# Designing a minibinder against 2-amino-4-hydroxy-6-hydroxymethyldihydropteridine pyrophosphokinase

Target enzyme, from Gammaproteobacteria: MASPRRCYIGLGANLGDPADRVVQAMGWLDALPGTAGVARSSLYRSPPQGPQDQPDFCNAVCALDTALEPMALLDHLQALEQRAGRTRGEHWGPRTLDLDIISYDQRVVHHARLTLPHPWAHRRAFVLVPWLEIAPDACLPGLGAAREHLSAADRATVRPWSAASPSAGCA

Starting binder: QRRHLSKAERLDRLLNQFIKHLRWMEPFVYEADAAAARGTEAGRRAAREVVRELAELFERFREEAEAILQ

Structure prediction before any mutation:
Amino acid sequence: MASPRRCYIGLGANLGDPADRVVQAMGWLDALPGTAGVARSSLYRSPPQGPQDQPDFCNAVCALDTALEPMALLDHLQALEQRAGRTRGEHWGPRTLDLDIISYDQRVVHHARLTLPHPWAHRRAFVLVPWLEIAPDACLPGLGAAREHLSAADRATVRPWSAASPSAGCA
Amino acid sequence: QRRHLSKAERLDRLLNQFIKHLRWMEPFVYEADAAAARGTEAGRRAAREVVRELAELFERFREEAEAILQ
Repeated sequence: MASPRRCYIGLGANLGDPADRVVQAMGWLDALPGTAGVARSSLYRSPPQGPQDQPDFCNAVCALDTALEPMALLDHLQALEQRAGRTRGEHWGPRTLDLDIISYDQRVVHHARLTLPHPWAHRRAFVLVPWLEIAPDACLPGLGAAREHLSAADRATVRPWSAASPSAGCA
Repeated sequence: QRRHLSKAERLDRLLNQFIKHLRWMEPFVYEADAAAARGTEAGRRAAREVVRELAELFERFREEAEAILQ
């Protein structure tokens, strides 16, 4: 097993009870082989991508220290998404669970299944807001400090999950 | 899991990531289109970047899909 490396995982869900799903998924991530949970963001609400007649998303970011290599980590994330279950509709409908690797230490990867750092995360407040909560000094290779990518307009689209999730670190 | 993946499973995993990338890119495609319509230099630059990123994404997908289907 390689020495553990710090990675950040973005979580999103908008089907059923999405806050409970996101919290459940954080627990699954902590239990991955060679992996330890380090930090969890609060839960946030953001509007759906694509069709606007869907429920809002619940979003969060967590930090892990993992001995899994990036592609093995991705394989586990895809398995957890399948474990989370049912796909409704054939299009951009509600999602049971999305898991994305935002970054994996300072690694740069260009693979058909995986680009690291995540090529789009630095452009979205629903990732940046929870990520900066637990890693205010986050940086991306070649892109500078993550906080510099968060616009006021995009920030305004992201709100704390109403009623504050029971397990989201609503401290 | 430790078992080796079938071609169908590998293709499914590739397609899932490809679709996720397209979902991530969709809002920026609309922003680039609107920016290009305004005719500014910044807008043209943004539109060219999105087109380049789409082309690179499709090429990587094509190469890997063909390798799986060998």

All structures and outcomes here are computed predictions, with nothing measured in a laboratory.

## Q1F/L14R/Q17V/R60F

Problem: Binder Gln17 touches target Leu74 and hydrogen-bonds to Gln78 and the Arg113 backbone. Binder Leu14 and Arg60 touch target Ala112; Gln1 has no steady partner. What happens when all four change?

Solution: The variant is predicted to be severely damaging, with no reliable placement on the target. Valine's inability to make glutamine's hydrogen bonds may contribute.

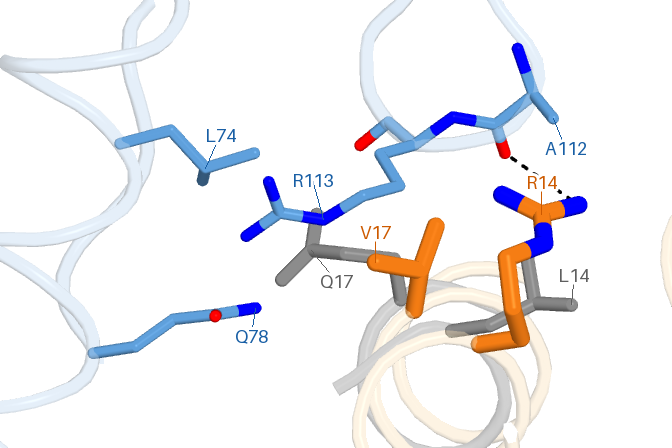
Q17V and L14R (old side chains gray, new orange) beside target Leu74, Gln78, Ala112 and Arg113 (blue). Throughout, dashed lines are the polar contacts of just the one model drawn; some don't hold up in repeat predictions, and the text doesn't count them.

## I19V/K20R/R23H/E49D

Problem: Binder Lys20 pairs with target Glu81 and Asp100 and hydrogen-bonds to the Leu99 backbone. Binder Arg23 and, faintly, Ile19 touch target Trp92; Glu49 makes no contact. Are similar residues interchangeable here?

Solution: These mutations are expected to reduce affinity, and no clear binding mode emerges. Perhaps arginine's broad tip fits the lysine site poorly. The starting binder remains the current lead.

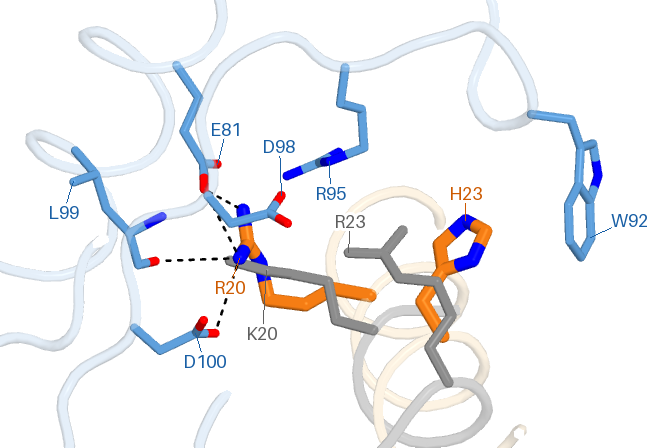
K20R and R23H near target Glu81, Trp92 and Asp100.

## H21M/R60M

Problem: Binder His21 grazes target Thr115 and Trp120, while Arg60 rests on target Ala112. What do two methionines do?

Solution: They are predicted to be advantageous, giving a new lead. Met21 lies against target Trp120, and Met60 against target His110, His111 and Ala112. Flexible nonpolar chains probably suit these rings and the alanine, though neither mutation is tested alone.

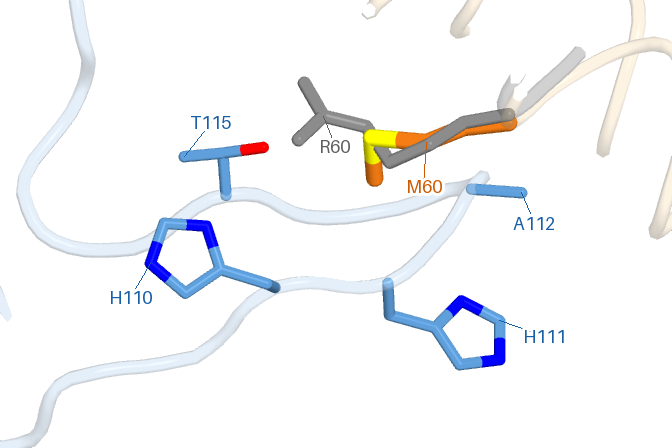
R60M beside target His110, His111 and Ala112.

## I19E/M25I

Problem: Binder Ile19 now contacts target His91 and Trp92, and Met25 touches target Trp120. How do an acid and a branched chain fare?

Solution: The pair is expected to enhance affinity and is carried forward. Both keep their partners, and Glu19 adds a hydrogen bond to the target's Trp92 backbone, which may steady that loop.

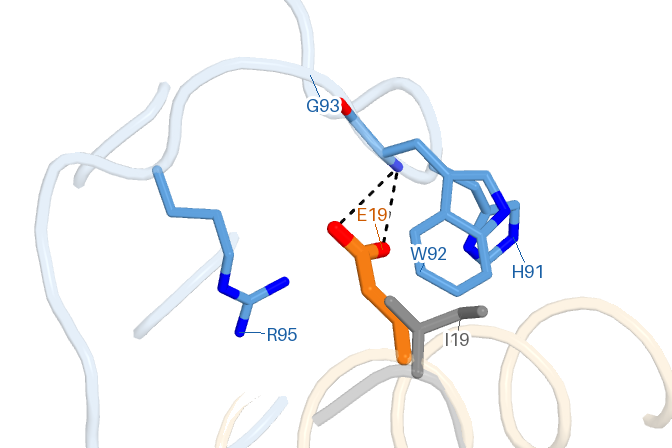
I19E beside target His91 and Trp92.

## L14W/Q17H/P27Q/E56N

Problem: Binder Leu14 touches target Ala112, Gln17 bonds to target Gln78 and Arg113, and Pro27 meets target Gln49. Glu56 is unengaged. What follows from replacing them?

Solution: Affinity is expected to fall sharply, and the binder's position becomes uncertain. Rings at 14 and 17 may crowd the target's surface. The current lead stands.

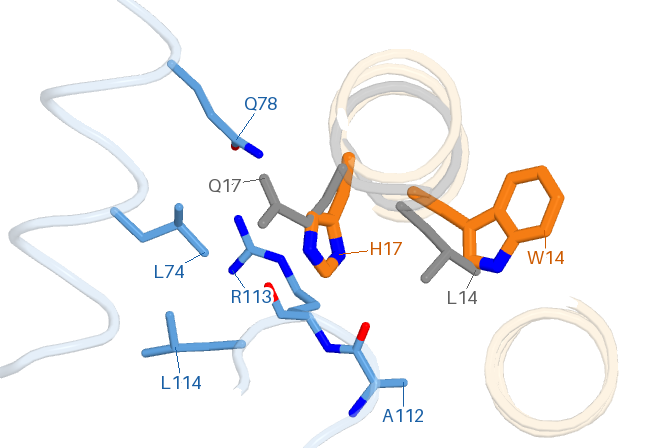
Q17H and L14W near target Gln78, Ala112 and Arg113.

## L22I/W24R/L57M/M60W

Problem: Binder Trp24 hydrogen-bonds to target Asp100 and His118, nestling among Trp120, Ala121, Arg124 and Phe126. Binder Leu22 and Met60 touch target Trp92 and Ala112 respectively, and Leu57 brushes target Trp120. How does this set fare?

Solution: It is predicted to be highly damaging and is dropped. No dependable complex forms in the model, plausibly because arginine cannot fill tryptophan's partly aromatic pocket.

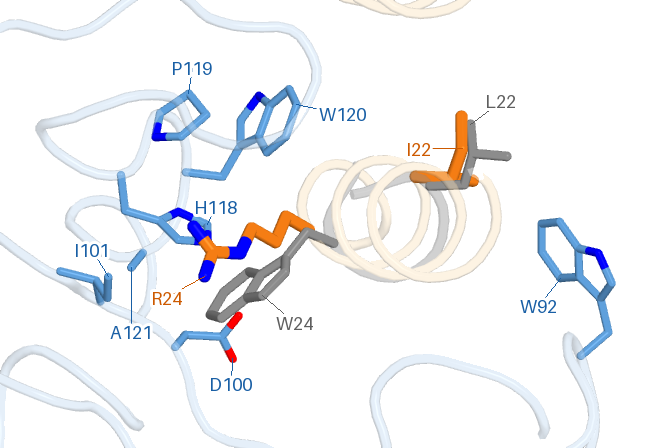
W24R and L22I, overlaid on the earlier design's pose, near target Trp92, Asp100, His118 and Trp120.

## Q17Y/E19M/M21N/E31W

Problem: Binder Gln17 and Glu19 hydrogen-bond to the target, Met21 touches target Trp120, and Glu31 pairs with target Arg124. What does redistributing the polar groups do?

Solution: It is expected to reduce affinity greatly, so the current lead stays. Tyr17 bonds to the target's Thr115 backbone instead of Gln78, Met19 only skims target His91, and Trp31 finds no partner, although Asn21 keeps its contact. The lost polar links probably outweigh the gains.

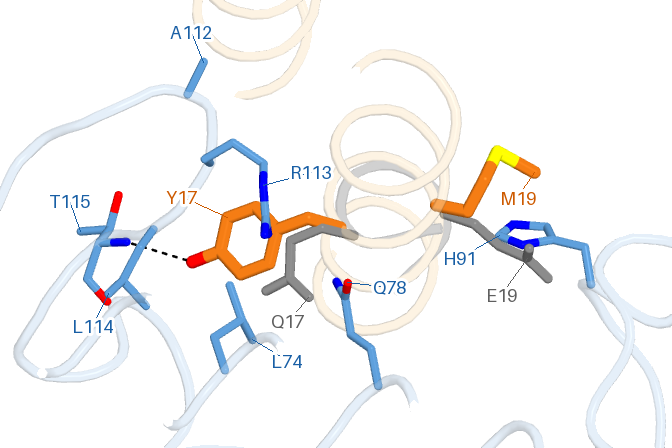
Q17Y and E19M near target Gln78, His91 and Thr115.

## W24Y/I25L/F28L/D33R

Problem: Binder Trp24, Ile25 and Phe28 cluster around target Trp120, while Asp33 lacks a partner. Can related side chains serve in that cluster?

Solution: Heavy damage is predicted, with no trustworthy arrangement of the two chains, and the variant is discarded. Tyrosine may fail to match tryptophan's shape and hydrogen-bond geometry.

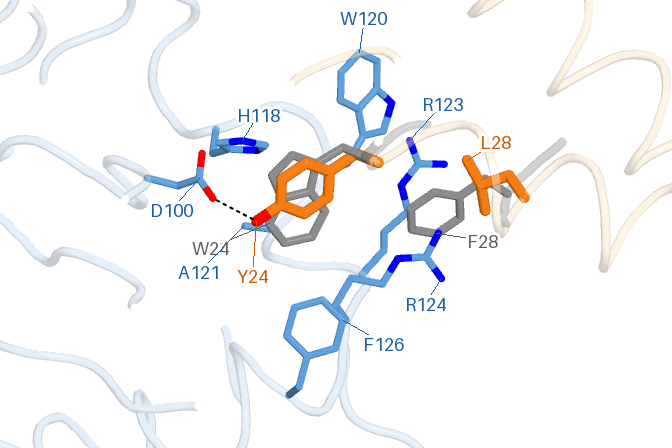
W24Y and F28L near target Asp100, His118, Trp120 and Arg124.

## R13E/N16H/F28L/E31D

Problem: Binder Arg13 pairs with target Asp75, and Glu31 with target Arg124. Asn16 bonds to target Arg95, and Phe28 covers target Trp120, Arg123 and Arg124. What comes of these swaps, including a charge reversal?

Solution: They are expected to reduce affinity substantially and are not kept. His16 bonds to target Glu81 and Leu28 retains some packing, but both salt bridges vanish. Glu13 is probably repelled by target Asp75, and Asp31 may be too short.

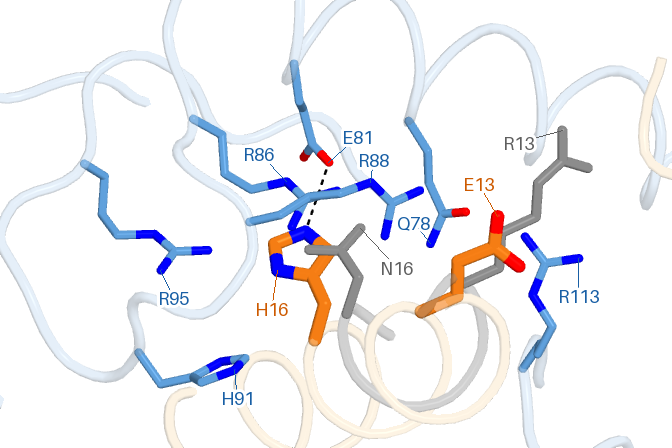
R13E and N16H near target Gln78, Glu81, Arg95 and Arg113.

## R13K/N16T/A47L/E49Q

Problem: Binder Arg13 sits by target Asp75 and Arg113, and Asn16 bonds to target Arg95. Binder Ala47 and Glu49 make no lasting contact. What if position 13 changes but stays positive?

Solution: This variant is predicted to be advantageous and becomes the current lead. Lys13 preserves the salt bridge, while Thr16 settles against target Gln78. Together they may fit this target helix better, though the other mutations could contribute.

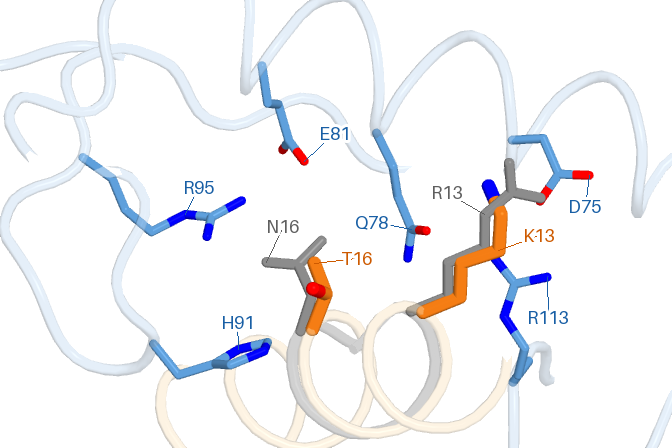
R13K and N16T near target Asp75, Gln78 and Arg113.

## E19D/I25Y/F28N/M60A

Problem: Binder Glu19 holds target His91 and Trp92, Ile25 and Phe28 touch target Trp120, and Met60 spans target His110 to Ala112. What does resizing them do?

Solution: A large loss of affinity is expected, leaving the current lead unchanged. Asp19 pairs with target Arg95, Tyr25 stays on target Trp120, and Asn28 bonds to target Arg124. These apparently cannot repay the nonpolar packing surrendered at 28 and 60.

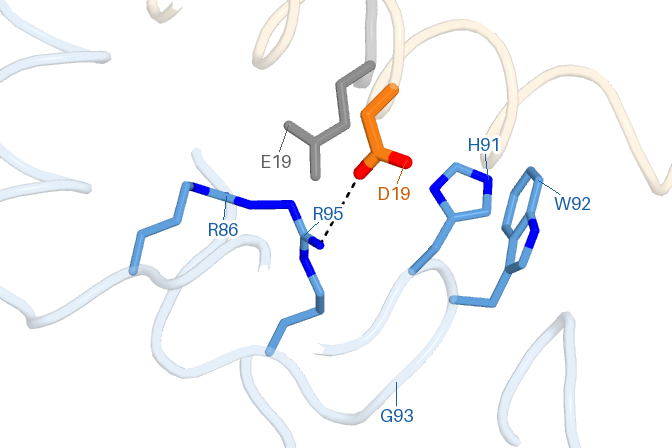
E19D beside target His91, Trp92 and Arg95.

## L14F/E53M

Problem: Binder Leu14 touches target Ala112 and Arg113. Glu53 hydrogen-bonds to target Trp120 and pairs with target Arg123. How do phenylalanine and methionine compare?

Solution: They are predicted to be strongly damaging and are set aside. Phe14 loses steady contact, and Met53 touches target Trp120 without either polar bond. Either loss could be responsible.

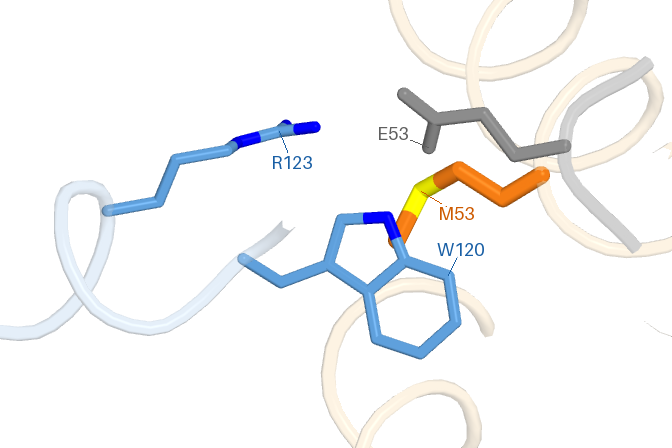
E53M beside target Trp120 and Arg123.

## L5D/F28L/L54E/L69R

Problem: Binder Leu5, Leu54 and Leu69 have no steady partners, whereas Phe28 meets target Trp120, Arg123 and Arg124. What results from three charges and a smaller hydrophobic residue?

Solution: The combination is expected to enhance affinity and takes over as the current lead. Leu28 keeps the same partners, and the new charges stay off the target, so these contacts do not explain the gain. F28L also appears in two rejected variants, a warning against judging one mutation by its group.

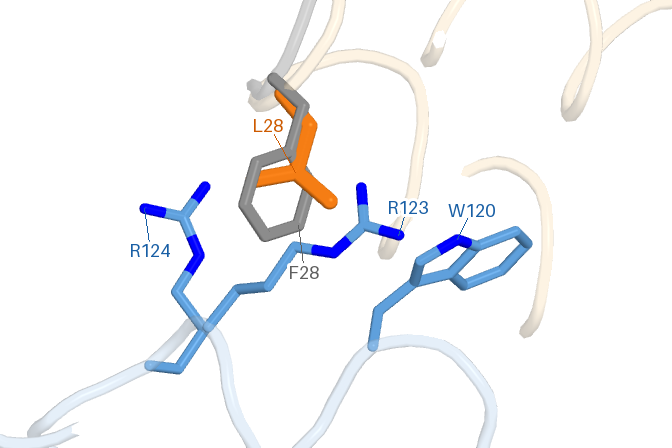
F28L beside target Trp120, Arg123 and Arg124.

## L14S/L15Y/E53M/E64D

Problem: Binder Leu14 and Glu64 touch target Ala112, Leu15 meets target Arg88, and Glu53 links target Trp120 and Arg123. How does E53M fare in this company?

Solution: The variant is expected to reduce affinity markedly and is rejected. Tyr15 and Asp64 keep their partners, but Ser14 hardly reaches the target and Met53 again lacks the polar bonds. Positions 14 and 53 remain joint suspects.

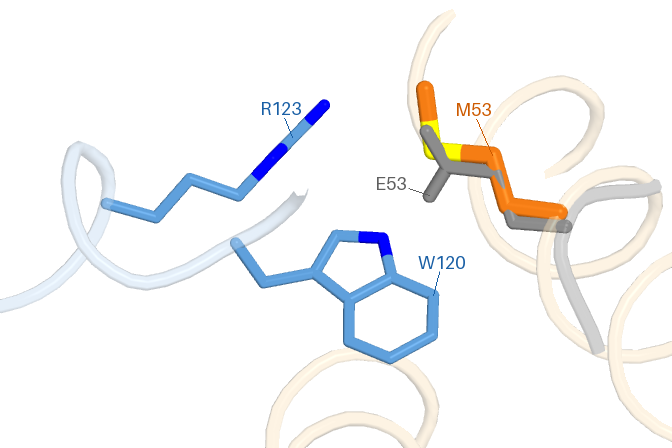
E53M with target Trp120 and Arg123.

## K13F/L15H/R23A/L28Q

Problem: Binder Lys13 pairs with target Asp75, Leu15 touches target Arg88, and Leu28 lies on target Trp120. Arg23 engages target Trp92, Gly93 and Arg95. What do these replacements bring?

Solution: They are predicted to be very damaging and are not adopted. No convincing docked structure appears, possibly because a salt bridge, a loop contact and nonpolar packing are disturbed together.

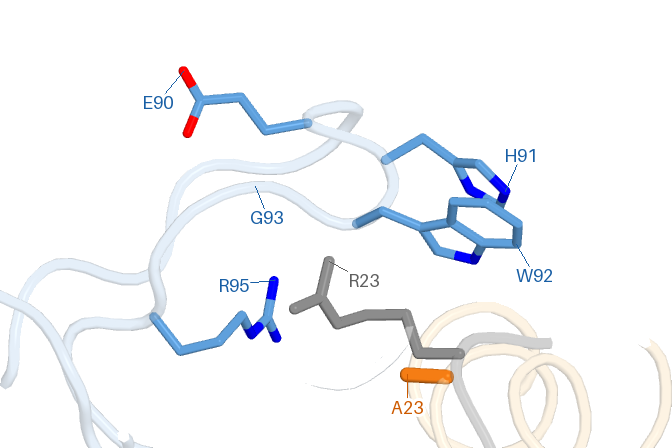
R23A, overlaid on the earlier design's pose, near target Trp92, Gly93 and Arg95.

## What this target wants

The best design carries L5D/R13K/N16T/I19E/H21M/M25I/F28L/A47L/E49Q/L54E/R60M/L69R and is predicted to bind far better than the starting binder.

Its sequence: QRRHDSKAERLDKLLTQFEKMLRWIEPLVYEADAAAARGTEAGRRALRQVVREEAELFEMFREEAEAIRQ

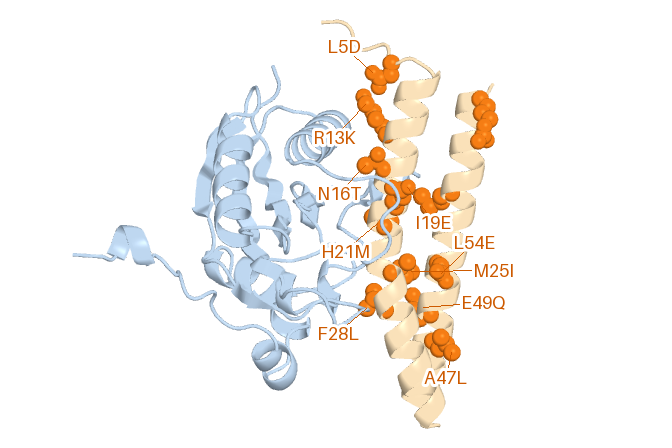
The final complex, with the target pale blue, the binder pale orange and changed side chains as orange spheres.

The predictions favor a first helix that places Trp24 in the pocket by target Asp100 and His118, Lys20 between target Glu81 and Asp100, a positive residue at 13 by target Asp75, and Gln17 against target Gln78. They also favor nonpolar residues at 21, 25 and 28 around target Trp120, with Leu14 and Met60 on target Ala112. Binder Glu19, Glu31 and Glu53 complement target Arg88, Arg124 and Arg123 respectively, while Arg23 holds the target's Trp92 loop.

The predictions disfavor replacing binder Leu14, Gln17, Lys20, Trp24 or Glu53, removing the positive charge at 13, or making 28 polar. Because mutations always come in groups here, each preference remains an inference.